# Side chain by side chain: a minibinder against an Hsp90 activator homologue

The surface this binder covers combines a strand face bearing aromatic residues, a helix with exposed hydrophobic side chains, and loops dotted with acidic and polar groups. It belongs to an Activator of Hsp90 ATPase homologue 1/2-like C-terminal domain-containing protein.

Target sequence: METKDKPTLTVETTVQQPVEKVWELWATPEHITQWNFAHESWQCPAATNDLQRGGRFVWRMEARDGSVGFDYAGTYEQVVPHKSIVLKLDDGRQVRITFDSLGDQTKVTEVFEVEDVNTIELQRNGWQAILDNFKKHAESQK

Starting minibinder, 85 residues: DKERLLKEAIERLRKRGFTVIEPESPEDYEVEEEILVAVIEMNGRELVLILDRKTGMIGIVPLDEYRRKKLSPKEAMEESVAIIR

This is the structural model for those sequences.
Amino acid sequence: METKDKPTLTVETTVQQPVEKVWELWATPEHITQWNFAHESWQCPAATNDLQRGGRFVWRMEARDGSVGFDYAGTYEQVVPHKSIVLKLDDGRQVRITFDSLGDQTKVTEVFEVEDVNTIELQRNGWQAILDNFKKHAESQK
Amino acid sequence: DKERLLKEAIERLRKRGFTVIEPESPEDYEVEEEILVAVIEMNGRELVLILDRKTGMIGIVPLDEYRRKKLSPKEAMEESVAIIR
Repeated sequence: METKDKPTLTVETTVQQPVEKVWELWATPEHITQWNFAHESWQCPAATNDLQRGGRFVWRMEARDGSVGFDYAGTYEQVVPHKSIVLKLDDGRQVRITFDSLGDQTKVTEVFEVEDVNTIELQRNGWQAILDNFKKHAESQK
Repeated sequence: DKERLLKEAIERLRKRGFTVIEPESPEDYEVEEEILVAVIEMNGRELVLILDRKTGMIGIVPLDEYRRKKLSPKEAMEESVAIIR
């Protein structure tokens, strides 16, 4: 008998920065707008981020040609500084982000509930691409 | 049943925060096997909505790109601008 659970996908990367820096770059709106897109045809022109339990975030995402835009937005359920974030998106999906310190490096893992607009492969590849963009951004910072 | 599936897909987009105006006539629909394609207006621009009838998955492609590349419905889904996140 097949049971129906909330399926999730996992993406991860290792960033060549210590965890305190990785956290800062993840949490800071001025940085979020520089990395929160999967491809150069998209942009994140604005972000607000109240990173605390019960706080809200709104990260605006737009195709650069102006065809489509939306808010990646939700409410934080748990925030453990430099270690983990649990949030609920406005569409009801849960996301958990973990930051594992490896000394001078940080492993960042996102586990997110799937949505039914995109295929599984597209969702995995897209979230991974954004995370890879974060890595690229973070490693360009000193 | 095409109309029902399209309305459901549009509501999923509206839940994600989009302003979507659905087509008024059958000429704005196209079906190939397992894929439904419709021209919609979203946030003031004409886009192509691609719906995989088997999975319910949605893709979005700019109308001018769809026409310029002469994409099949399957190719359009693969090249769709994904609403990632």

Every structure here, and every verdict on whether binding rises, falls or holds, is computed rather than measured. Each trial mutates the best binder so far, called the reference, and is compared with it.

## 1. Ser80Met

Q: What does Ser80Met do in the binder's C-terminal loop?

A: Computed binding goes down. Ser80 has no stable contact with the target, and the methionine variant cannot be placed reliably, so the contacts offer no explanation.

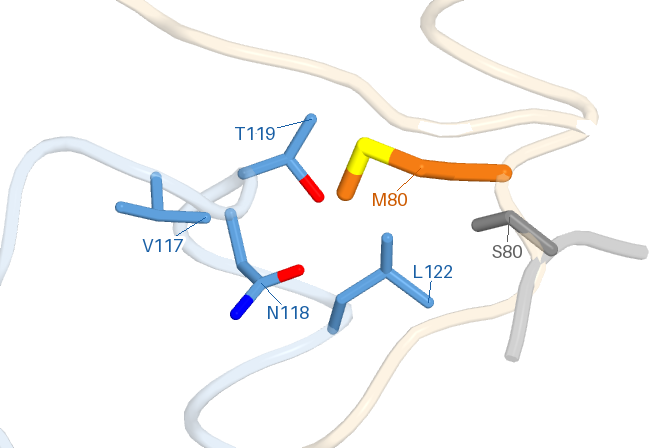
Ser80Met near target Val117, Asn118, Thr119 and Leu122, with the old side chain gray, the new one orange and target residues blue. The close-ups each come from a single predicted structure, whose polar contacts are dashed; some don't hold up in repeat predictions, and the text doesn't count them.

## 2. Phe18Tyr

Q: How does Phe18Tyr, which adds a hydroxyl to a loop residue, fare?

A: It ranks lower. Phe18 rests against target Val68 and Phe70. The variant's position is uncertain, but a polar group may suit that greasy patch poorly.

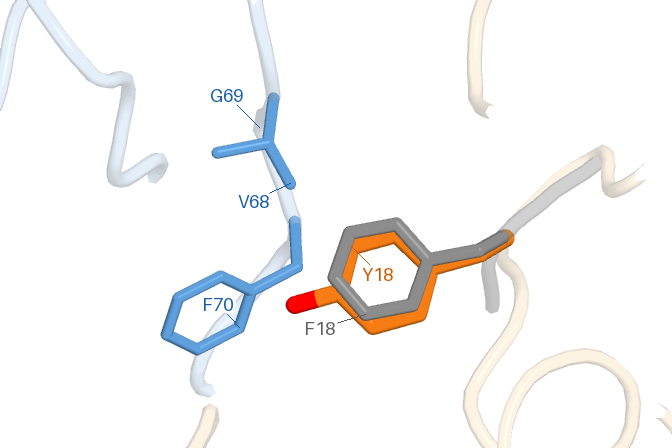
Phe18Tyr, overlaid on the earlier design's pose, beside target Val68, Gly69 and Phe70.

## 3. Leu47Tyr

Q: What follows from Leu47Tyr in the third strand?

A: Predicted affinity decreases. Leu47 only grazes target Ser67. A bulky ring may be hard to fit here, though no dependable model of the complex shows this.

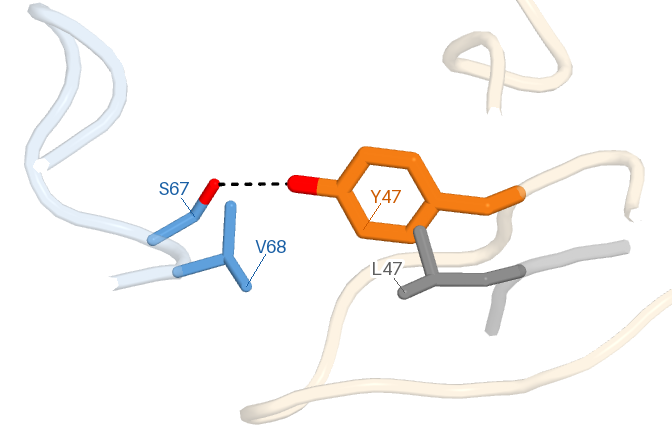
Leu47Tyr beside target Ser67 and Val68.

## 4. Arg45Met and Ala82Leu

Q: What about Arg45Met in the third strand with Ala82Leu in the C-terminal loop?

A: The pair is inferior by the score. Arg45 lies against target Ser67, while Ala82 brushes target Trp42, Asn118 and Leu122. The double mutant has no trustworthy binding mode, and neither mutation can be blamed alone.

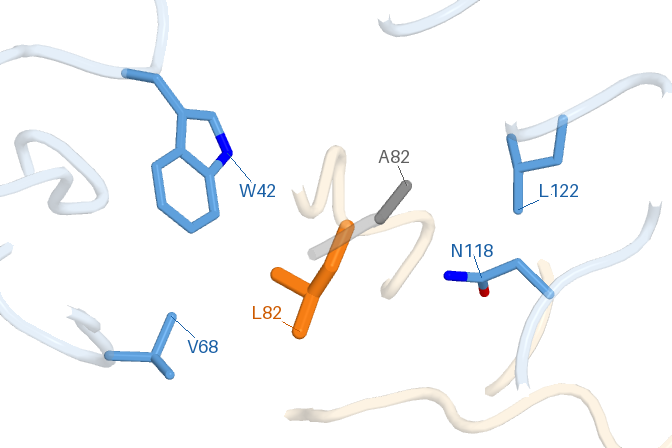
Ala82Leu among target Trp42, Val68, Asn118 and Leu122.

## 5. Phe18Trp

Q: How does the larger ring of Phe18Trp compare?

A: It is expected to reduce affinity. Where phenylalanine meets target Val68 and Phe70, tryptophan leaves the binder's placement unresolved. Together with tyrosine, this suggests that the patch prefers a compact, wholly nonpolar ring. The starting design remains the reference.

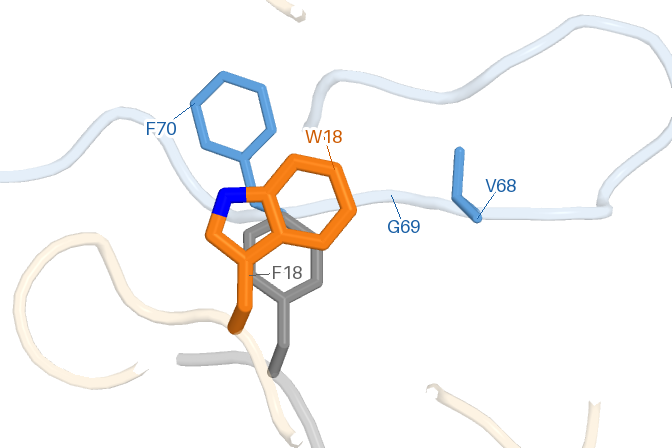
Phe18Trp beside target Val68, Gly69 and Phe70.

## 6. Met57Gln

Q: What happens with Met57Gln in the fourth strand?

A: Computed binding goes up sharply, and this becomes the reference. Met57 scarcely reaches target Thr119. Gln57 hydrogen-bonds to target Asn118 and the Thr119 backbone, and presses against Asn118 and Leu122. Glutamine has about the same reach as methionine, but its amide can donate and accept hydrogen bonds, which probably suits this polar loop.

Elsewhere, binder Pro62 gains contact with target Asp65 and binder Arg85 with target Phe70, while binder Arg45 leaves target Ser67.

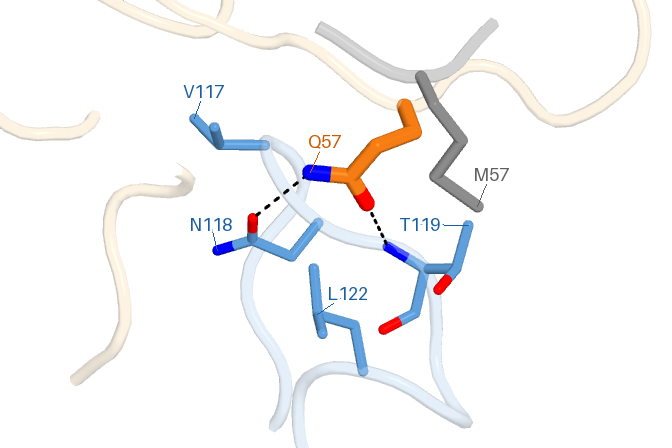
Met57Gln, with the old binder overlaid on the new pose, near target Val117, Asn118, Thr119 and Leu122.

## 7. Ala82Phe

Q: What does Ala82Phe do to the C-terminal loop's fit?

A: Predicted affinity increases, and the mutation joins Gln57 in the reference. Position 82 keeps its backbone hydrogen bond to target Trp42, and the new ring settles against target Leu122. Covering that hydrophobic side chain is the likely benefit.

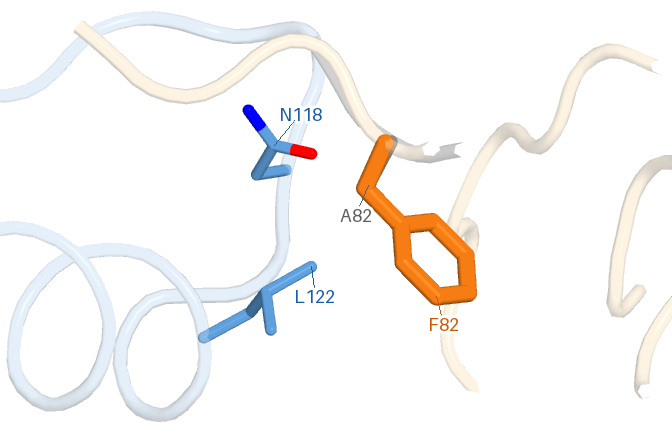
Ala82Phe beside target Asn118 and Leu122.

## 8. Leu13Asp

Q: How does the design respond to Leu13Asp in the first helix?

A: It ranks far lower. Leu13 makes a hydrophobic contact with target Val117, whereas the aspartate variant yields no convincing complex. A carboxylate is costly to bury against valine, and it may also unsettle the binder's helix.

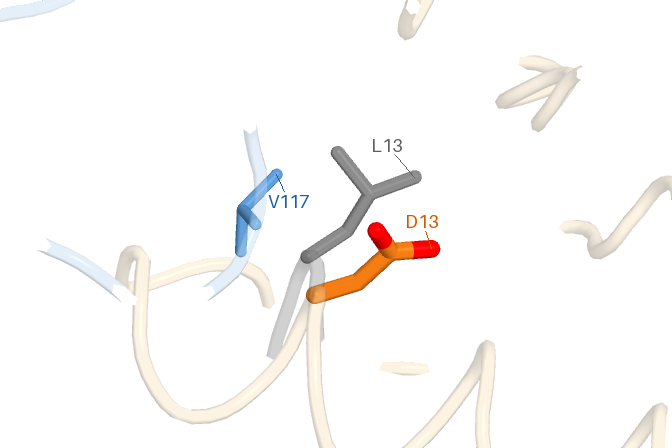
Leu13Asp beside target Val117.

## 9. Arg45Ser

Q: What comes of shortening a third-strand side chain with Arg45Ser?

A: Computed binding holds about level, and the reference stays. Arg45 hydrogen-bonds to the backbone of target Gly66, while serine finds no lasting partner. Binder Gln57 and Pro62 also lose some packing, and binder Arg12 gains contact with target Asp116. The bond to Gly66 appears dispensable.

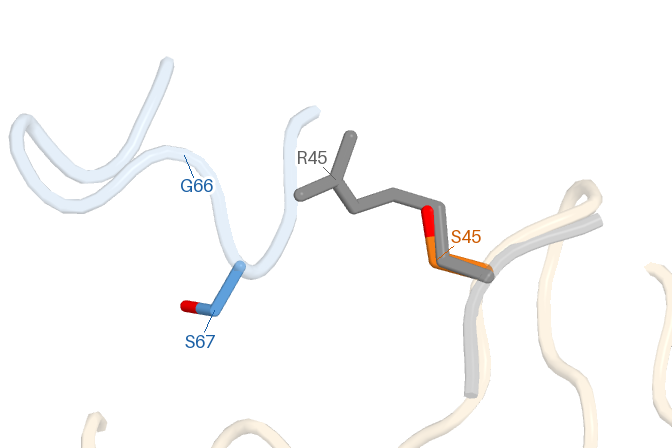
Arg45Ser near target Gly66 and Ser67.

## 10. Ile58Val

Q: Does trimming one carbon with Ile58Val matter in the fourth strand?

A: Predicted affinity is essentially unchanged, so Ile58 stays. Both side chains touch target Val117. Val58 adds a backbone-to-backbone hydrogen bond with that residue while binder Arg12 loses its own bond there, so gains and losses may roughly cancel.

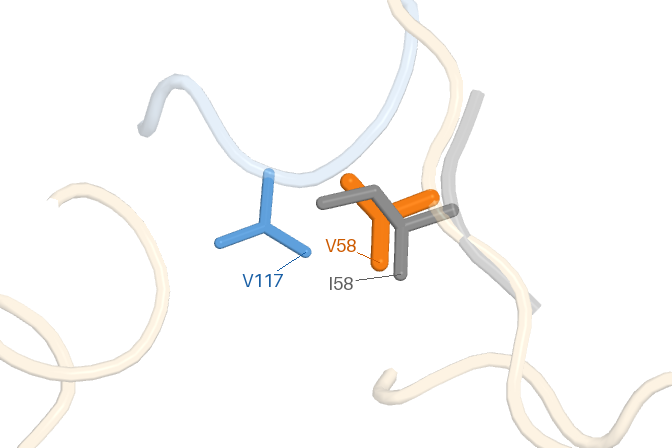
Ile58Val beside target Val117.

## 11. Val81Ala

Q: What is the effect of Val81Ala in the C-terminal loop?

A: Computed binding goes down steeply. Val81 sits against target Ala63, whereas alanine merely skims target Val68. Binder Arg12 and Leu13 also lose contacts with target Val117, although Arg12 gains a salt bridge to target Asp116. Valine's branched side chain may help seat the whole binder.

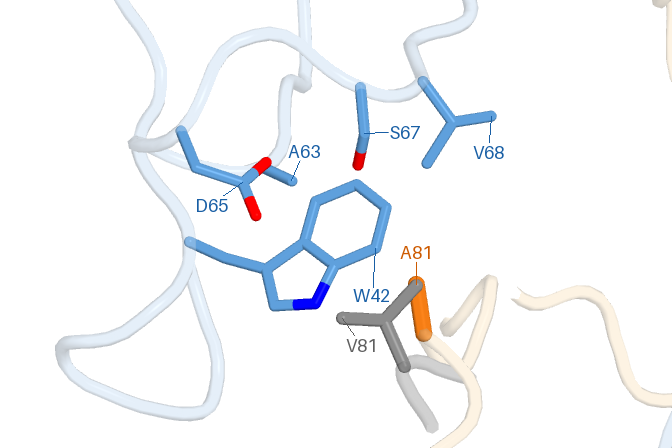
Val81Ala among target Trp42, Ala63, Asp65, Ser67 and Val68.

## 12. Lys15Met and Phe82Trp

Q: How do Lys15Met in the first helix and Phe82Trp fare together?

A: They rank about level with the reference and are not carried forward. Position 15 hardly reaches target Asp91 with either side chain. Trp82 retains the backbone bond to target Trp42 and the contact with target Leu122, suggesting that either ring can serve.

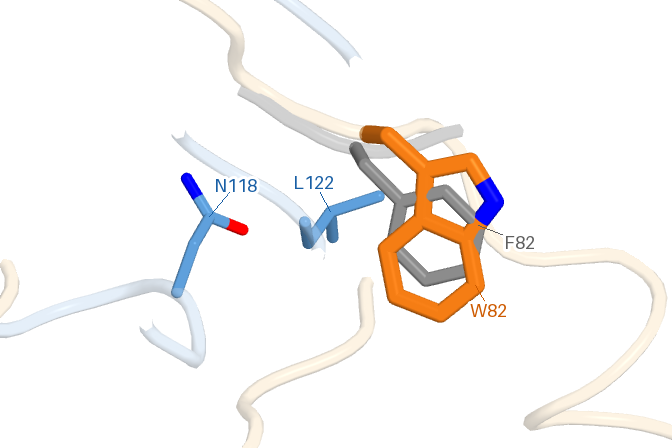
Phe82Trp beside target Asn118 and Leu122.

## 13. Phe18Val and Ile84Phe

Q: What if Phe18Val removes one loop ring while Ile84Phe adds another?

A: The pair is expected to reduce affinity greatly. Val18 keeps only a glancing touch on target Val68, Gly69 and Phe70. Ile84 lies against target Leu122 and Gly126, while Phe84 keeps Gly126 but trades Leu122 for Ala38 and His39. Either the thinner packing or the redirected bulk could be responsible.

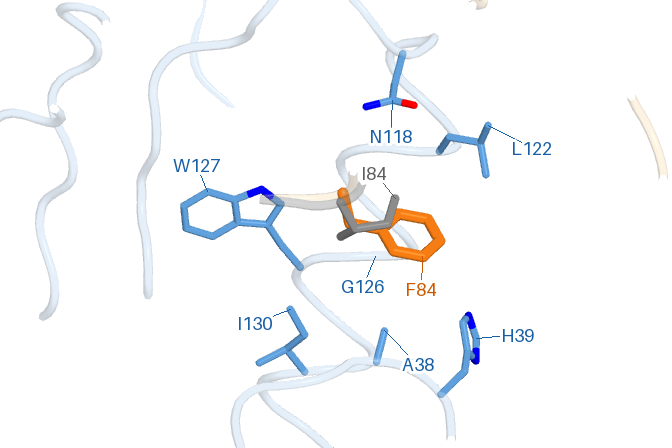
Ile84Phe among target residues including Ala38, His39, Leu122 and Gly126.

## 14. Arg85Trp

Q: What does Arg85Trp do at the binder's C-terminus?

A: The variant is far inferior by the score. Arg85 nestles among target Met61, Phe70, Tyr72, Trp127 and Ile130. It also forms a salt bridge with target Glu110, a hydrogen bond to Asn36 and a backbone hydrogen bond to Arg93. With tryptophan, no reliable arrangement emerges. The site seems to need a slender side chain with a charged tip, which a broad neutral ring cannot supply.

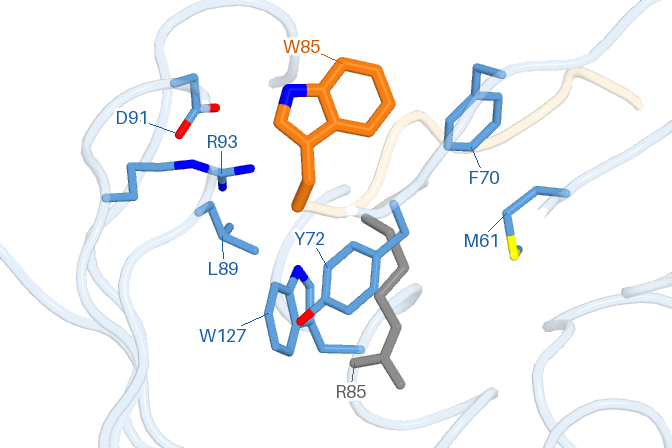
Arg85Trp among target residues including Met61, Phe70, Tyr72, Arg93 and Trp127.

## 15. Arg16Lys and Ile83Phe

Q: How does Arg16Lys in the first helix combine with Ile83Phe in the C-terminal loop?

A: Predicted affinity decreases sharply. Arg16 forms salt bridges with target Asp91 and Glu115, but lysine keeps only Asp91. Ile83 covers target Val68 and Phe70 and bonds through its backbone to target Asn118; Phe83 instead lies on target Leu122 and Gly126. Both losses could matter, and this trial cannot separate them.

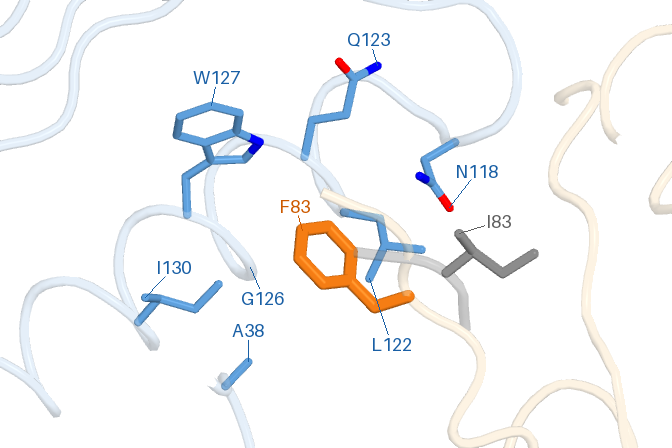
Ile83Phe near target residues including Asn118, Leu122 and Gly126.

## 16. Leu47Ser

Q: What happens when Leu47Ser makes this strand position small and polar?

A: Computed binding barely moves, and the reference is retained. Leucine's contact with target Ser67 disappears, while binder Arg12 and Arg16 gain packing on target Asp116 and Glu115, respectively. Position 47 may tolerate shrinking better than enlargement, although tyrosine was tested on an earlier reference.

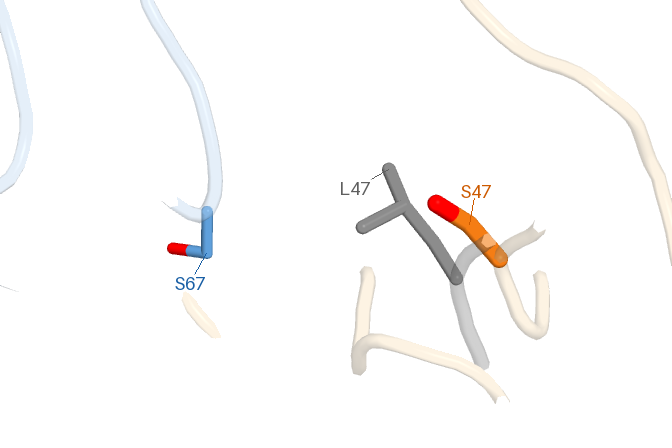
Leu47Ser beside target Ser67.

## 17. Arg16Val

Q: Where does Arg16Val place the design?

A: It ranks far lower. Arg16 pairs with target Asp91 and Glu115 and touches Val117, despite lying near the positive target Arg93. The valine variant cannot be positioned with confidence. Losing the salt bridges probably outweighs any relief from charge repulsion.

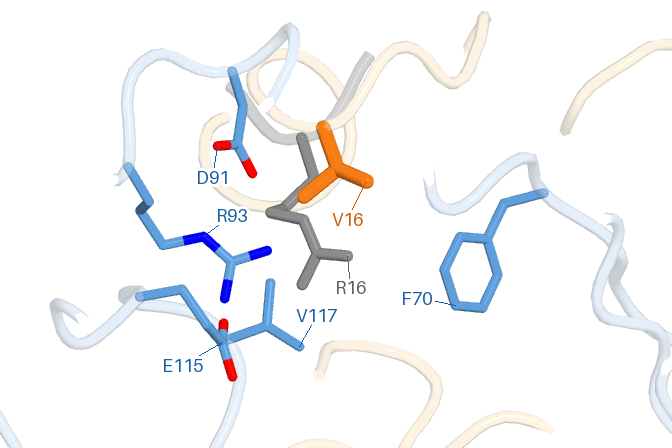
Arg16Val, overlaid on the earlier design's pose, near target Phe70, Asp91, Arg93, Glu115 and Val117.

## 18. Ile50Val and Glu65Leu

Q: What results from Ile50Val in the third strand with Glu65Leu in the second helix?

A: The pair is expected to enhance affinity and becomes the reference. Position 50 has no persistent target contact before or after. Binder Glu65 sits near target Asp65, and leucine removes that like-charge pairing without forming a steady contact. Binder Ile58 also gains a backbone hydrogen bond with target Val117. Reduced repulsion is a plausible cause, but neither mutation is tested alone.

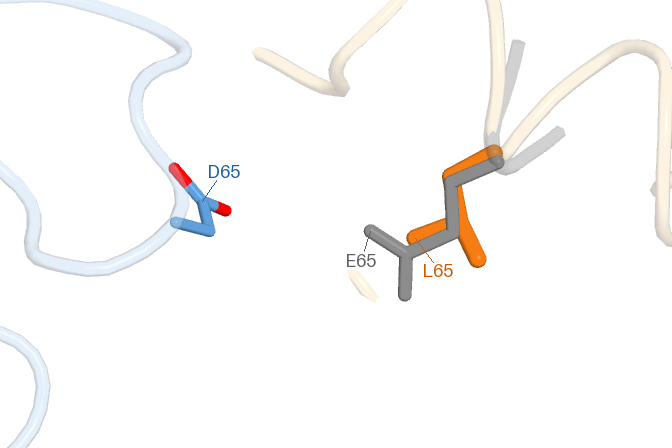
Binder Glu65Leu near target Asp65.

## What this target wants

The best design carries Ile50Val, Met57Gln, Glu65Leu and Ala82Phe. It ranks far higher than the start, and its interface is predicted with confidence.

Final sequence: DKERLLKEAIERLRKRGFTVIEPESPEDYEVEEEILVAVIEMNGRELVLVLDRKTGQIGIVPLDLYRRKKLSPKEAMEESVFIIR

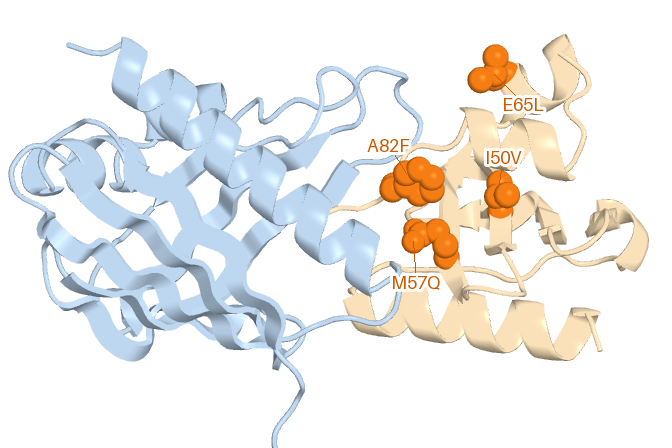
The final complex, with the target pale blue, the binder pale orange and side chains that differ from the start as orange spheres.

The predictions favor a C-terminal loop that combines packing with polar anchoring. Binder Arg85 reaches target Glu110 amid aromatic side chains, Val81 supplies branched bulk near target Ala63, and a ring at position 82 covers target Leu122. Isoleucines at 83 and 84 look worth keeping, though their replacements appear only in pairs.

Along the target loop from Glu115 to Thr119, the favored binder residues are Gln57 for hydrogen bonds, Leu13 for hydrophobic contact, and Arg16 for bridging target Glu115 and Asp91. Binder Phe18 is the preferred partner for target Val68 and Phe70, while binder positions 45, 47 and 58 tolerate smaller side chains.

The predictions argue against an acid at binder position 13, removing the charge at 16 or 85, enlarging 18, 47 or 80, and shrinking 81. More tentatively, they favor keeping negative charge away from target Asp65.